A tyrosine stood out from one helix of the target, a type II toxin-antitoxin system RelE family toxin from Halobacteria. Its ring lay between a stretch of strand and a helical surface of mixed nonpolar and charged residues, and a helical minibinder of 89 residues spanned both. None of these binders was made or assayed, so every structure and binding effect is a prediction.

Target sequence: MTYIIDYNNDAADVYSGIDRNRKDIVVNKLYDIATNEFRQPWEWDYKEVHTRAADGRLRVGDDLRVFMSVDQDAEVLRVSDVGHRENLY

Starting binder: SKKEEERETEAIIKNKAAFMSIYGDDPGFYKQLKEILRKISPEKLKKAYDAMRGKSAKEMLEIIAKLIKENVGDVPESVLKEIEEIVNN

Predicted starting complex, target first:
């Protein structure tokens, strides 16, 4: 199953404060998981949480998190926030 | 169905416009990109989306830029310039 990446807010705002190299890392991770037909959501580095208008959080590298919801029926990953690990507080 | 195909096409348009706008500075750029991408046939939009699989962020930006330049003849010069700056940065 493959997914389309959608942003709850303006994507530029979601990535605000993230440098270019880290934007590349996040985008590559999101497209990799969204377009890999053989991996399921439980095989992603994704943990269900209830925060930041999202149903879960995807780990990207050591210090980045993507807050997103998985809509399997619509085949959409709905990204609501991107941030650093320390911002979880 | 025709409605499901239209939803998929719109999701692909939003995804491509959002992806490139992450790297841009102009708040109106996302909306301009969506309008430009709507001029491209659903088949070409899908083909380009599939081609982004497994690519680096730079390669994906290059695919979107090429898609626009080859298929839309009336792209404003200011938009073309911003696209080139994003791809070449």
């Amino acid at each position: 199953m493959t997914y389309i990446i959608d942003y709850n807010n303006d994507a530029a705002d979601v990535y605000s404060g993230i440098d270019r190299n880290r934007k590349d890392i996040v985008v590559n991770k999101l497209y990799d998981i969204a377009t890999n037909e053989f991996r399921q959501p439980w095989e992603w580095d994704y943990k269900e949480v209830h925060t930041r208008a999202a149903d879960g959080r995807l780990r990207v590298g050591d210090d980045l998190r993507v807050f997103m919801s998985v809509d399997q029926d619509a085949e959409v990953l709905r990204v609501s926030d991107v941030g650093h690990r320390e911002n979880l507080y | 169905s025709k409605k499901e195909e239209e939803r998929e096409t719109e999701a692909i348009i939003k995804n491509k416009a959002a992806f490139m706008s992450i790297y841009g500075d102009d708040p109106g750029f996302y909306k301009q990109l969506k309008e430009i991408l709507r001029k491209i046939s659903p088949e070409k939009l899908k083909k380009a989306y599939d081609a982004m699989r497994g690519k680096s962020a730079k390669e994906m930006l290059e695919i979107i830029a090429k898609l626009i330049k080859e298929n839309v003849g009336d792209v404003p010069e200011s938009v073309l310039k911003e696209i080139e700056e994003i791809v070449n940065n």

That tyrosine, Y31, was met by the binder's Y49, M52 and M60. The binder's first helix ran from the target's I4 and I5 across to V27 and K23. Each mutant carried one swap and was compared with the template, the best design up to that point.

I22Y left the binder's predicted hold on the target far looser. On the binder's first helix, I22 had nestled against the target's A11, Y15 and K23, with a backbone hydrogen bond to K23. The mutant could not be placed reliably, perhaps because a rigid ring did not fit the space.

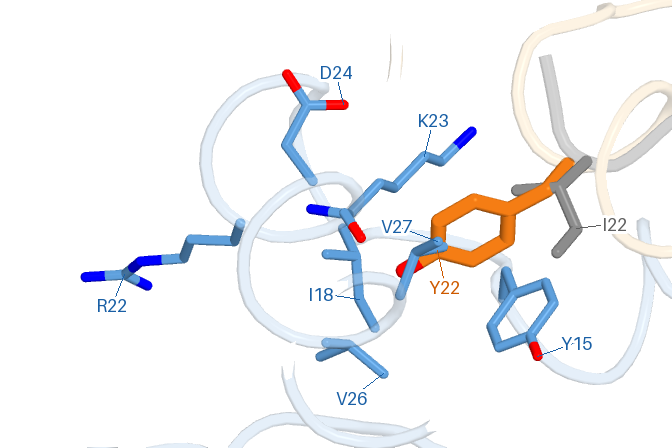
I22Y near target Y15, K23 and V27, with the old side chain gray, the new one orange and target residues blue. Here and below, any dashes link polar atoms that lie close in one sampled model; the description keeps to bonds found in a majority of the models.

In the model, I22M appeared to make the binder much worse at binding the target. Methionine is nonpolar and close to isoleucine in size, yet no dependable complex emerged. Greasiness alone was apparently insufficient without the compact, branched shape.

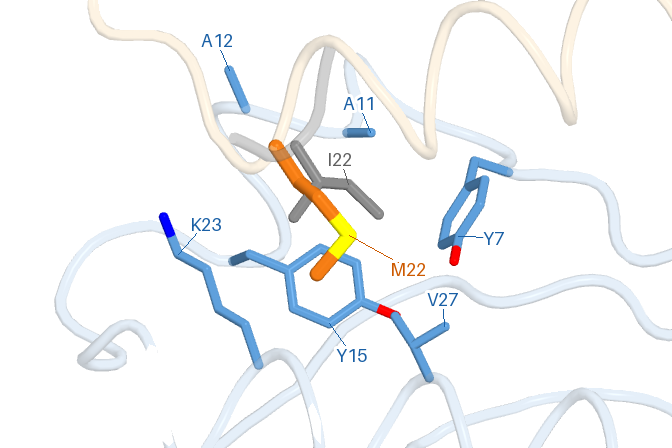
I22M beside target A11, Y15, K23 and V27.

The sequence containing I22Q was predicted to bind far more loosely, again without a trustworthy placement. Glutamine offered a polar amide where isoleucine had supplied hydrocarbon. All three replacements lacked a branch at the beta carbon, which suggested a need for that shape. The template kept I22.

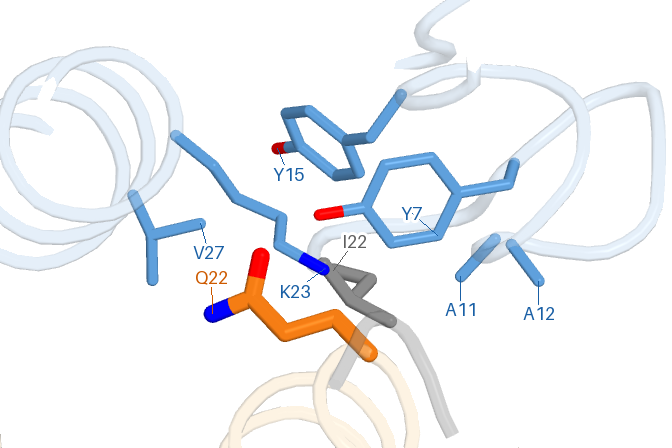
I22Q beside target A11, Y15, K23 and V27.

R53K left the computed grip about as it was. From a binder loop, arginine had touched the target's T35 and formed a salt bridge with E37. Lysine kept only the T35 contact, so the bridge probably contributed little. The swap was not retained.

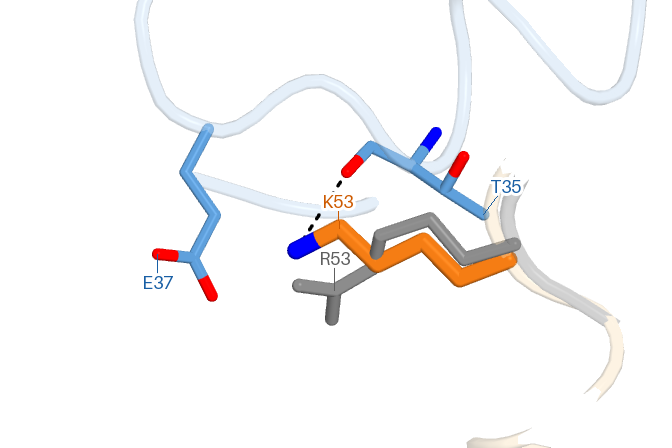
R53K with target T35 and E37.

S56H appeared to leave the modelled binder far poorer at binding. The loop serine had only grazed the target's N28, and with histidine the binder had no reliable position. A lightly engaged residue may still have too little room for a ring, or may help shape its loop. Serine stayed.

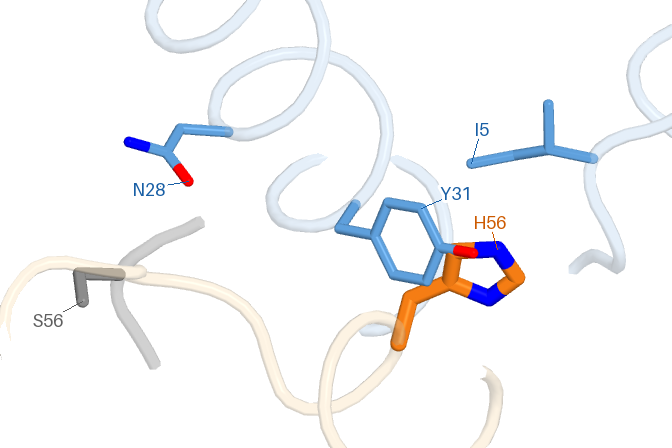
S56H, laid onto the earlier design's pose, near target I5, N28 and Y31.

The mutant containing F19I was predicted to bind far more tightly. Phenylalanine on the binder's first helix had rested against the target's V27, whereas isoleucine reached both V27 and Y31. The binder shifted, bringing its R7 against the target's I4 and into hydrogen bonds with the backbone of A74 and E75. Binder I22 lost its contact with A11 and its bond to K23, and binder R53 left T35. The smaller side chain plausibly let the helix settle into a better position. This mutant became the template.

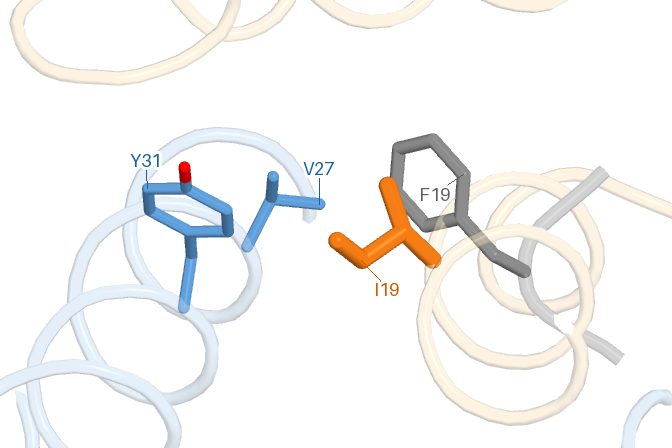
F19I with target V27 and Y31.

I86L left the expected hold much weaker. In the binder's last helix, the backbone of I86 had hydrogen bonded to the target's R20, but leucine made no lasting contact. Since that bond did not involve the side chain, the swap may have acted indirectly, through the seating of the helix. It was discarded.

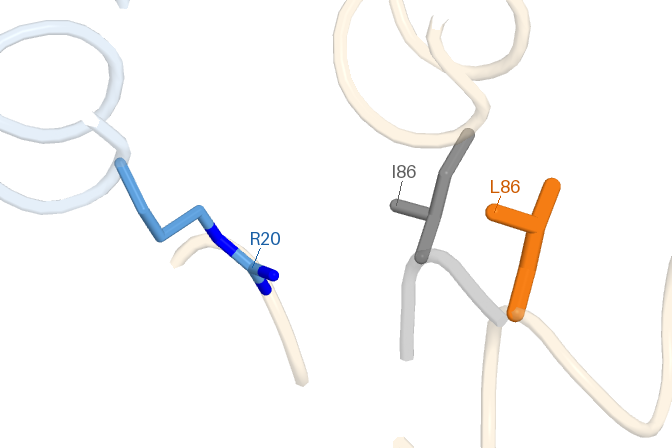
I86L near target R20.

In the model, Y23V seemed to make the binder far worse at binding. The tyrosine, on the first helix, had lain across the target's R20, K23 and V27 and hydrogen bonded to D24. Valine has neither the broad ring nor the hydroxyl, which probably explained why no credible complex was found. Y23 remained.

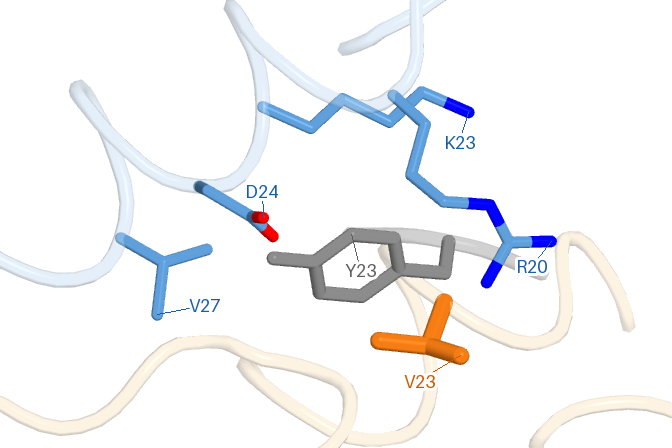
Y23V with target R20, K23, D24 and V27.

The sequence with A18L was computed to bind much more loosely. The first-helix alanine had sat against the target's I5 and Y7, its backbone hydrogen bonded to Y7. Leucine touched Y7 and Y15 instead, while binder R7 and N15 lost backbone bonds to target E75 and Y3, respectively. The extra bulk probably pried the helix from the strand, and the template kept alanine.

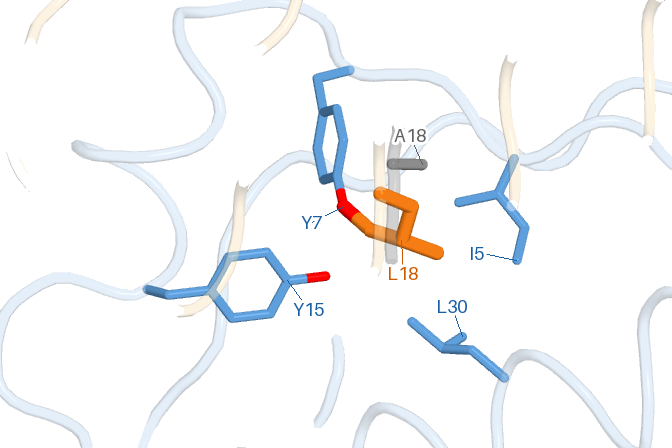
A18L among target I5, Y7, Y15 and L30.

Y30E left the predicted hold tighter. On the binder's second helix, tyrosine had contacted the target's Y7 and hydrogen bonded to D6, and glutamate kept only the Y7 contact. Elsewhere, binder R53 came against target Y31, and the backbone of binder G28 lost a bond to target D10. These contacts did not clearly explain the gain, particularly for an acid placed near target aspartates. The swap joined F19I in the template.

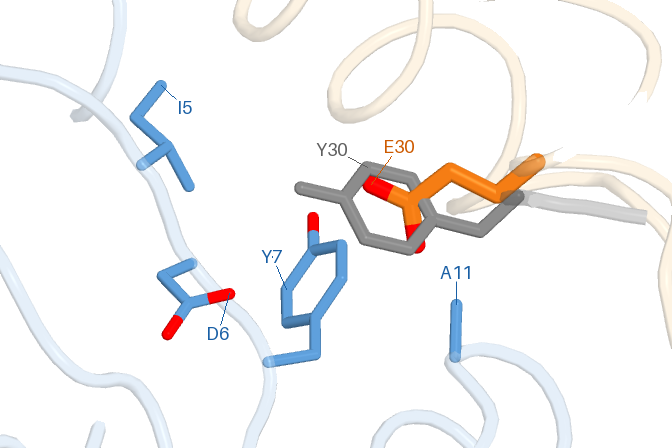
Y30E near target I5, D6, Y7 and A11.

I19T appeared to make the modelled binder much worse at binding. Isoleucine had engaged the target's V27 and Y31, but threonine merely brushed Y31. The binder moved, losing the salt bridge from its R7 to target E75 and the bond from its N15 to the Y3 backbone, and new contacts elsewhere did not compensate. Threonine is also branched, so the position seemed to require a nonpolar side chain of intermediate size. I19 stayed.

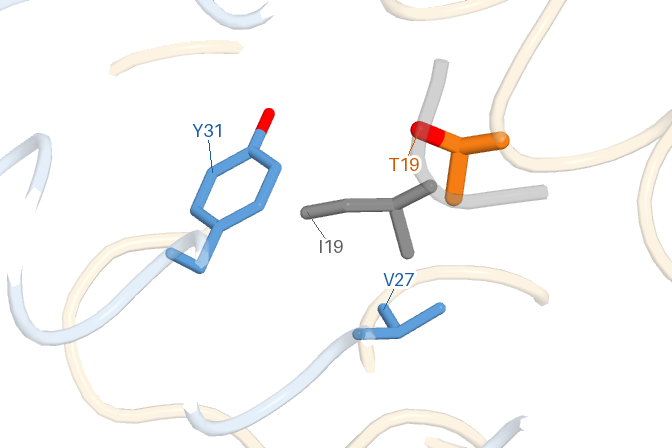
I19T with target V27 and Y31.

The mutant carrying G28I bound with essentially unchanged predicted tightness. The loop glycine had been only marginally in touch with the target's D10, and isoleucine found no steady partner. The added hydrocarbon presumably had nothing to cover, and it was not kept.

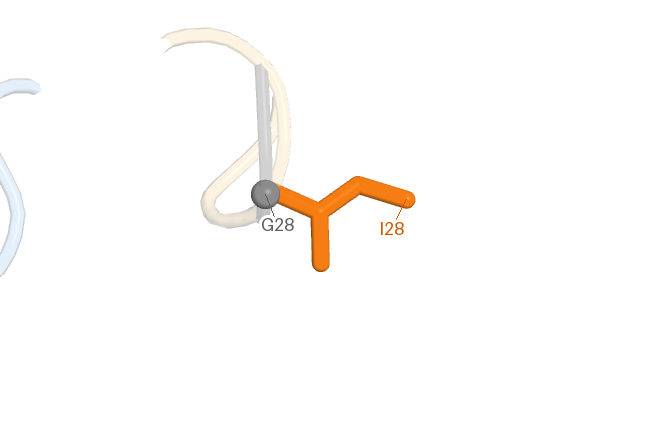
G28I, with no target residue close enough to be drawn.

D25E left the computed hold much as before. Both acids, in the same binder loop, only skimmed the target's A12. Lengthening the side chain preserved its charge and reached nothing new, and the template was unchanged.

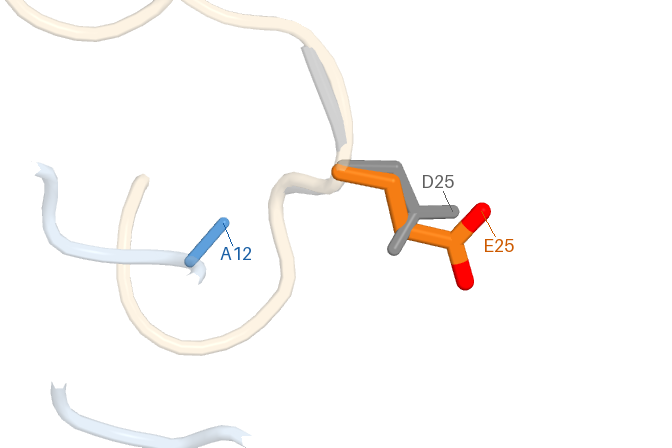
D25E near target A12.

In the model, G24S made the binder neither appreciably better nor worse at binding. Serine, like the loop glycine, made only glancing contact with the target's A12. The backbone bond from binder I22 to target K23 returned without evident benefit, and glycine was retained.

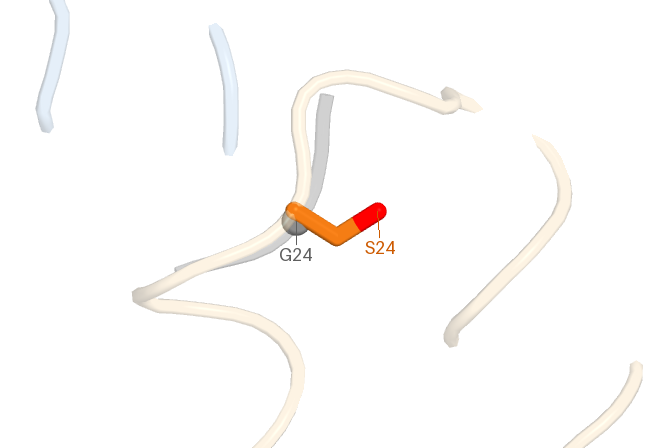
G24S, with no target residue near enough to be shown.

The sequence containing A57V was expected to bind far more loosely. On the binder's fourth helix, both residues contacted the target's D24 and V27. With valine, however, binder R7 lost its salt bridge to target E75, binder A18 left target I5, and binder E30 came close to the like-charged target D10. Extra bulk at a snug contact may have disturbed the fit across the interface. The swap was rejected.

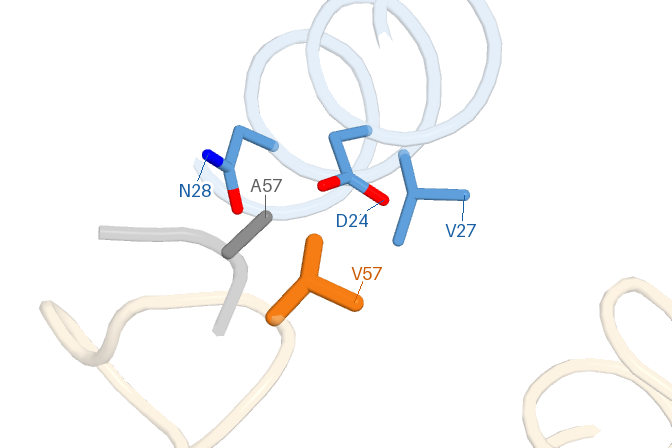
A57V with target D24, V27 and N28.

M52I left the modelled grip far looser. Methionine had reached from the binder's third helix to the target's Y31, and isoleucine failed to maintain that contact. The binder shifted, breaking its R7 salt bridge to target E75 and its N15 bond to the Y3 backbone. A long, flexible chain apparently suited the ring better than a short, branched one, so M52 stayed.

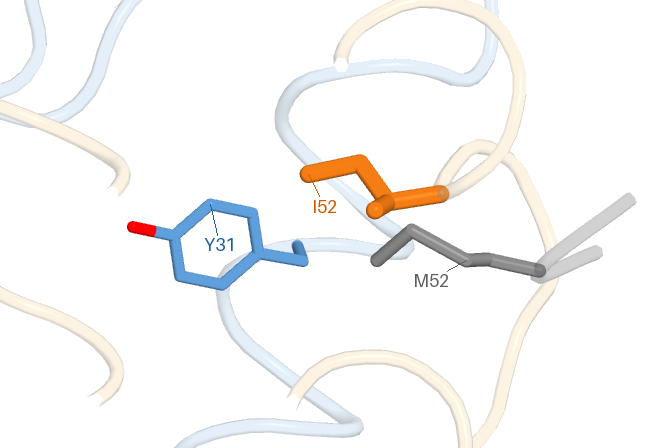
M52I beside target Y31.

N15W appeared, in the model, to leave the binder far worse at binding. The first-helix asparagine had lain against the target's I5 and hydrogen bonded to the backbone of Y3 and I5. An amide can both donate and accept such bonds, whereas tryptophan can only donate and is much bulkier. The mutant had no convincing placement and was set aside.

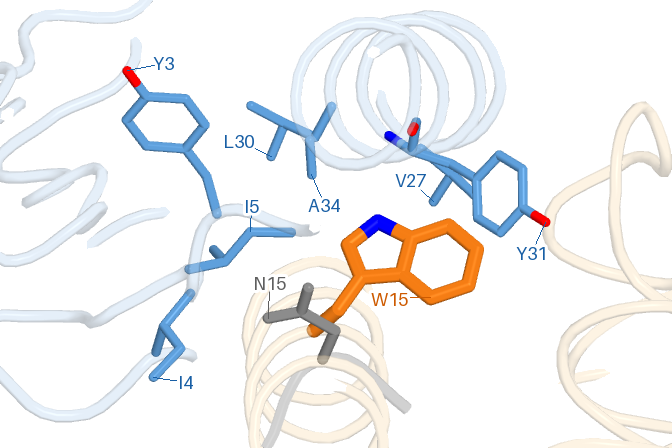
N15W, laid onto the earlier design's pose, near target Y3, I4, I5 and Y31.

The sequence containing R53K, now built on F19I+Y30E, bound about as tightly as the template in the prediction. Both side chains leaned on the target's Y31, and the binder's backbone bond to that residue survived. Either long, basic residue seemed adequate, and arginine remained.

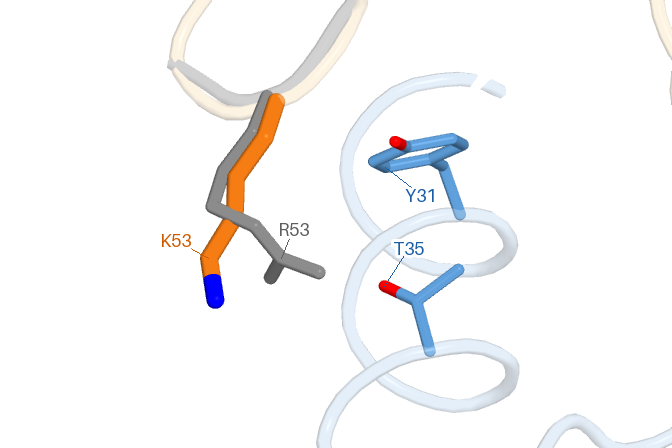
R53K with target Y31 and T35.

K14I left the predicted hold roughly as it was. Lysine on the first helix had touched the target's I4, presumably through its hydrocarbon stem, and isoleucine did the same job. Backbone bonds from binder I22 and G28 to target K23 and D10, respectively, reappeared to no clear advantage. The swap was not carried forward.

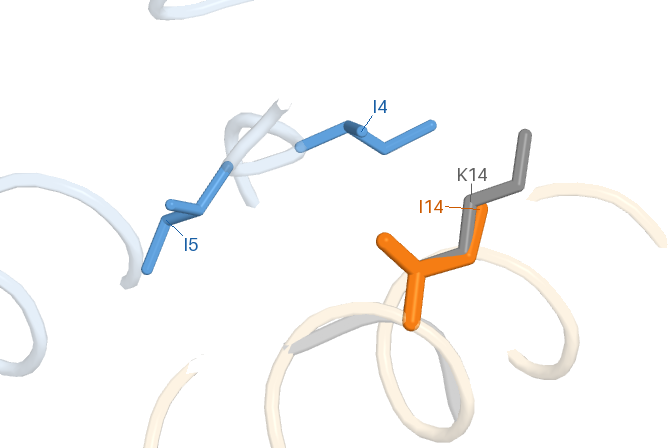
K14I with target I4 and I5.

The best design overall was F19I+Y30E, predicted to bind far better than the starting binder and with a confidently modelled interface.

Final binder: SKKEEERETEAIIKNKAAIMSIYGDDPGFEKQLKEILRKISPEKLKKAYDAMRGKSAKEMLEIIAKLIKENVGDVPESVLKEIEEIVNN

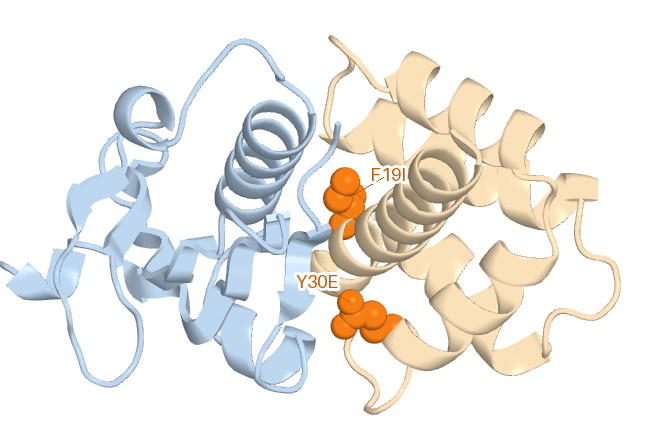
The final complex, with the target pale blue, the binder pale orange and the side chains that differ from the start as orange spheres.

The predictions favored a close fit along the binder's first helix. Position 15 called for a small amide to bond with the target's strand backbone, and position 18 for alanine against target I5 and Y7. Isoleucine served best at 19, against target V27 and Y31, and at 22, against Y15, K23 and V27. Tyrosine at 23 supplied a broad surface and a hydrogen bond to target D24. Binder R7 tied this helix to the target around E75, although it was never swapped itself.

Beyond that helix, the models preferred methionine at binder position 52 to reach target Y31, which binder Y49, R53 and M60 also contacted. They favored small residues at 56 and 57, isoleucine at 86 and, for unclear reasons, glutamate over tyrosine at 30. Binder positions 14, 24, 25, 28 and 53 tolerated the swaps tried without gaining from them. The changes to avoid were added bulk at 15, 18, 56 or 57, polar replacements for the isoleucines at 19 and 22, loss of the tyrosine at 23, and changes of shape at 22, 52 or 86, even between similar nonpolar residues.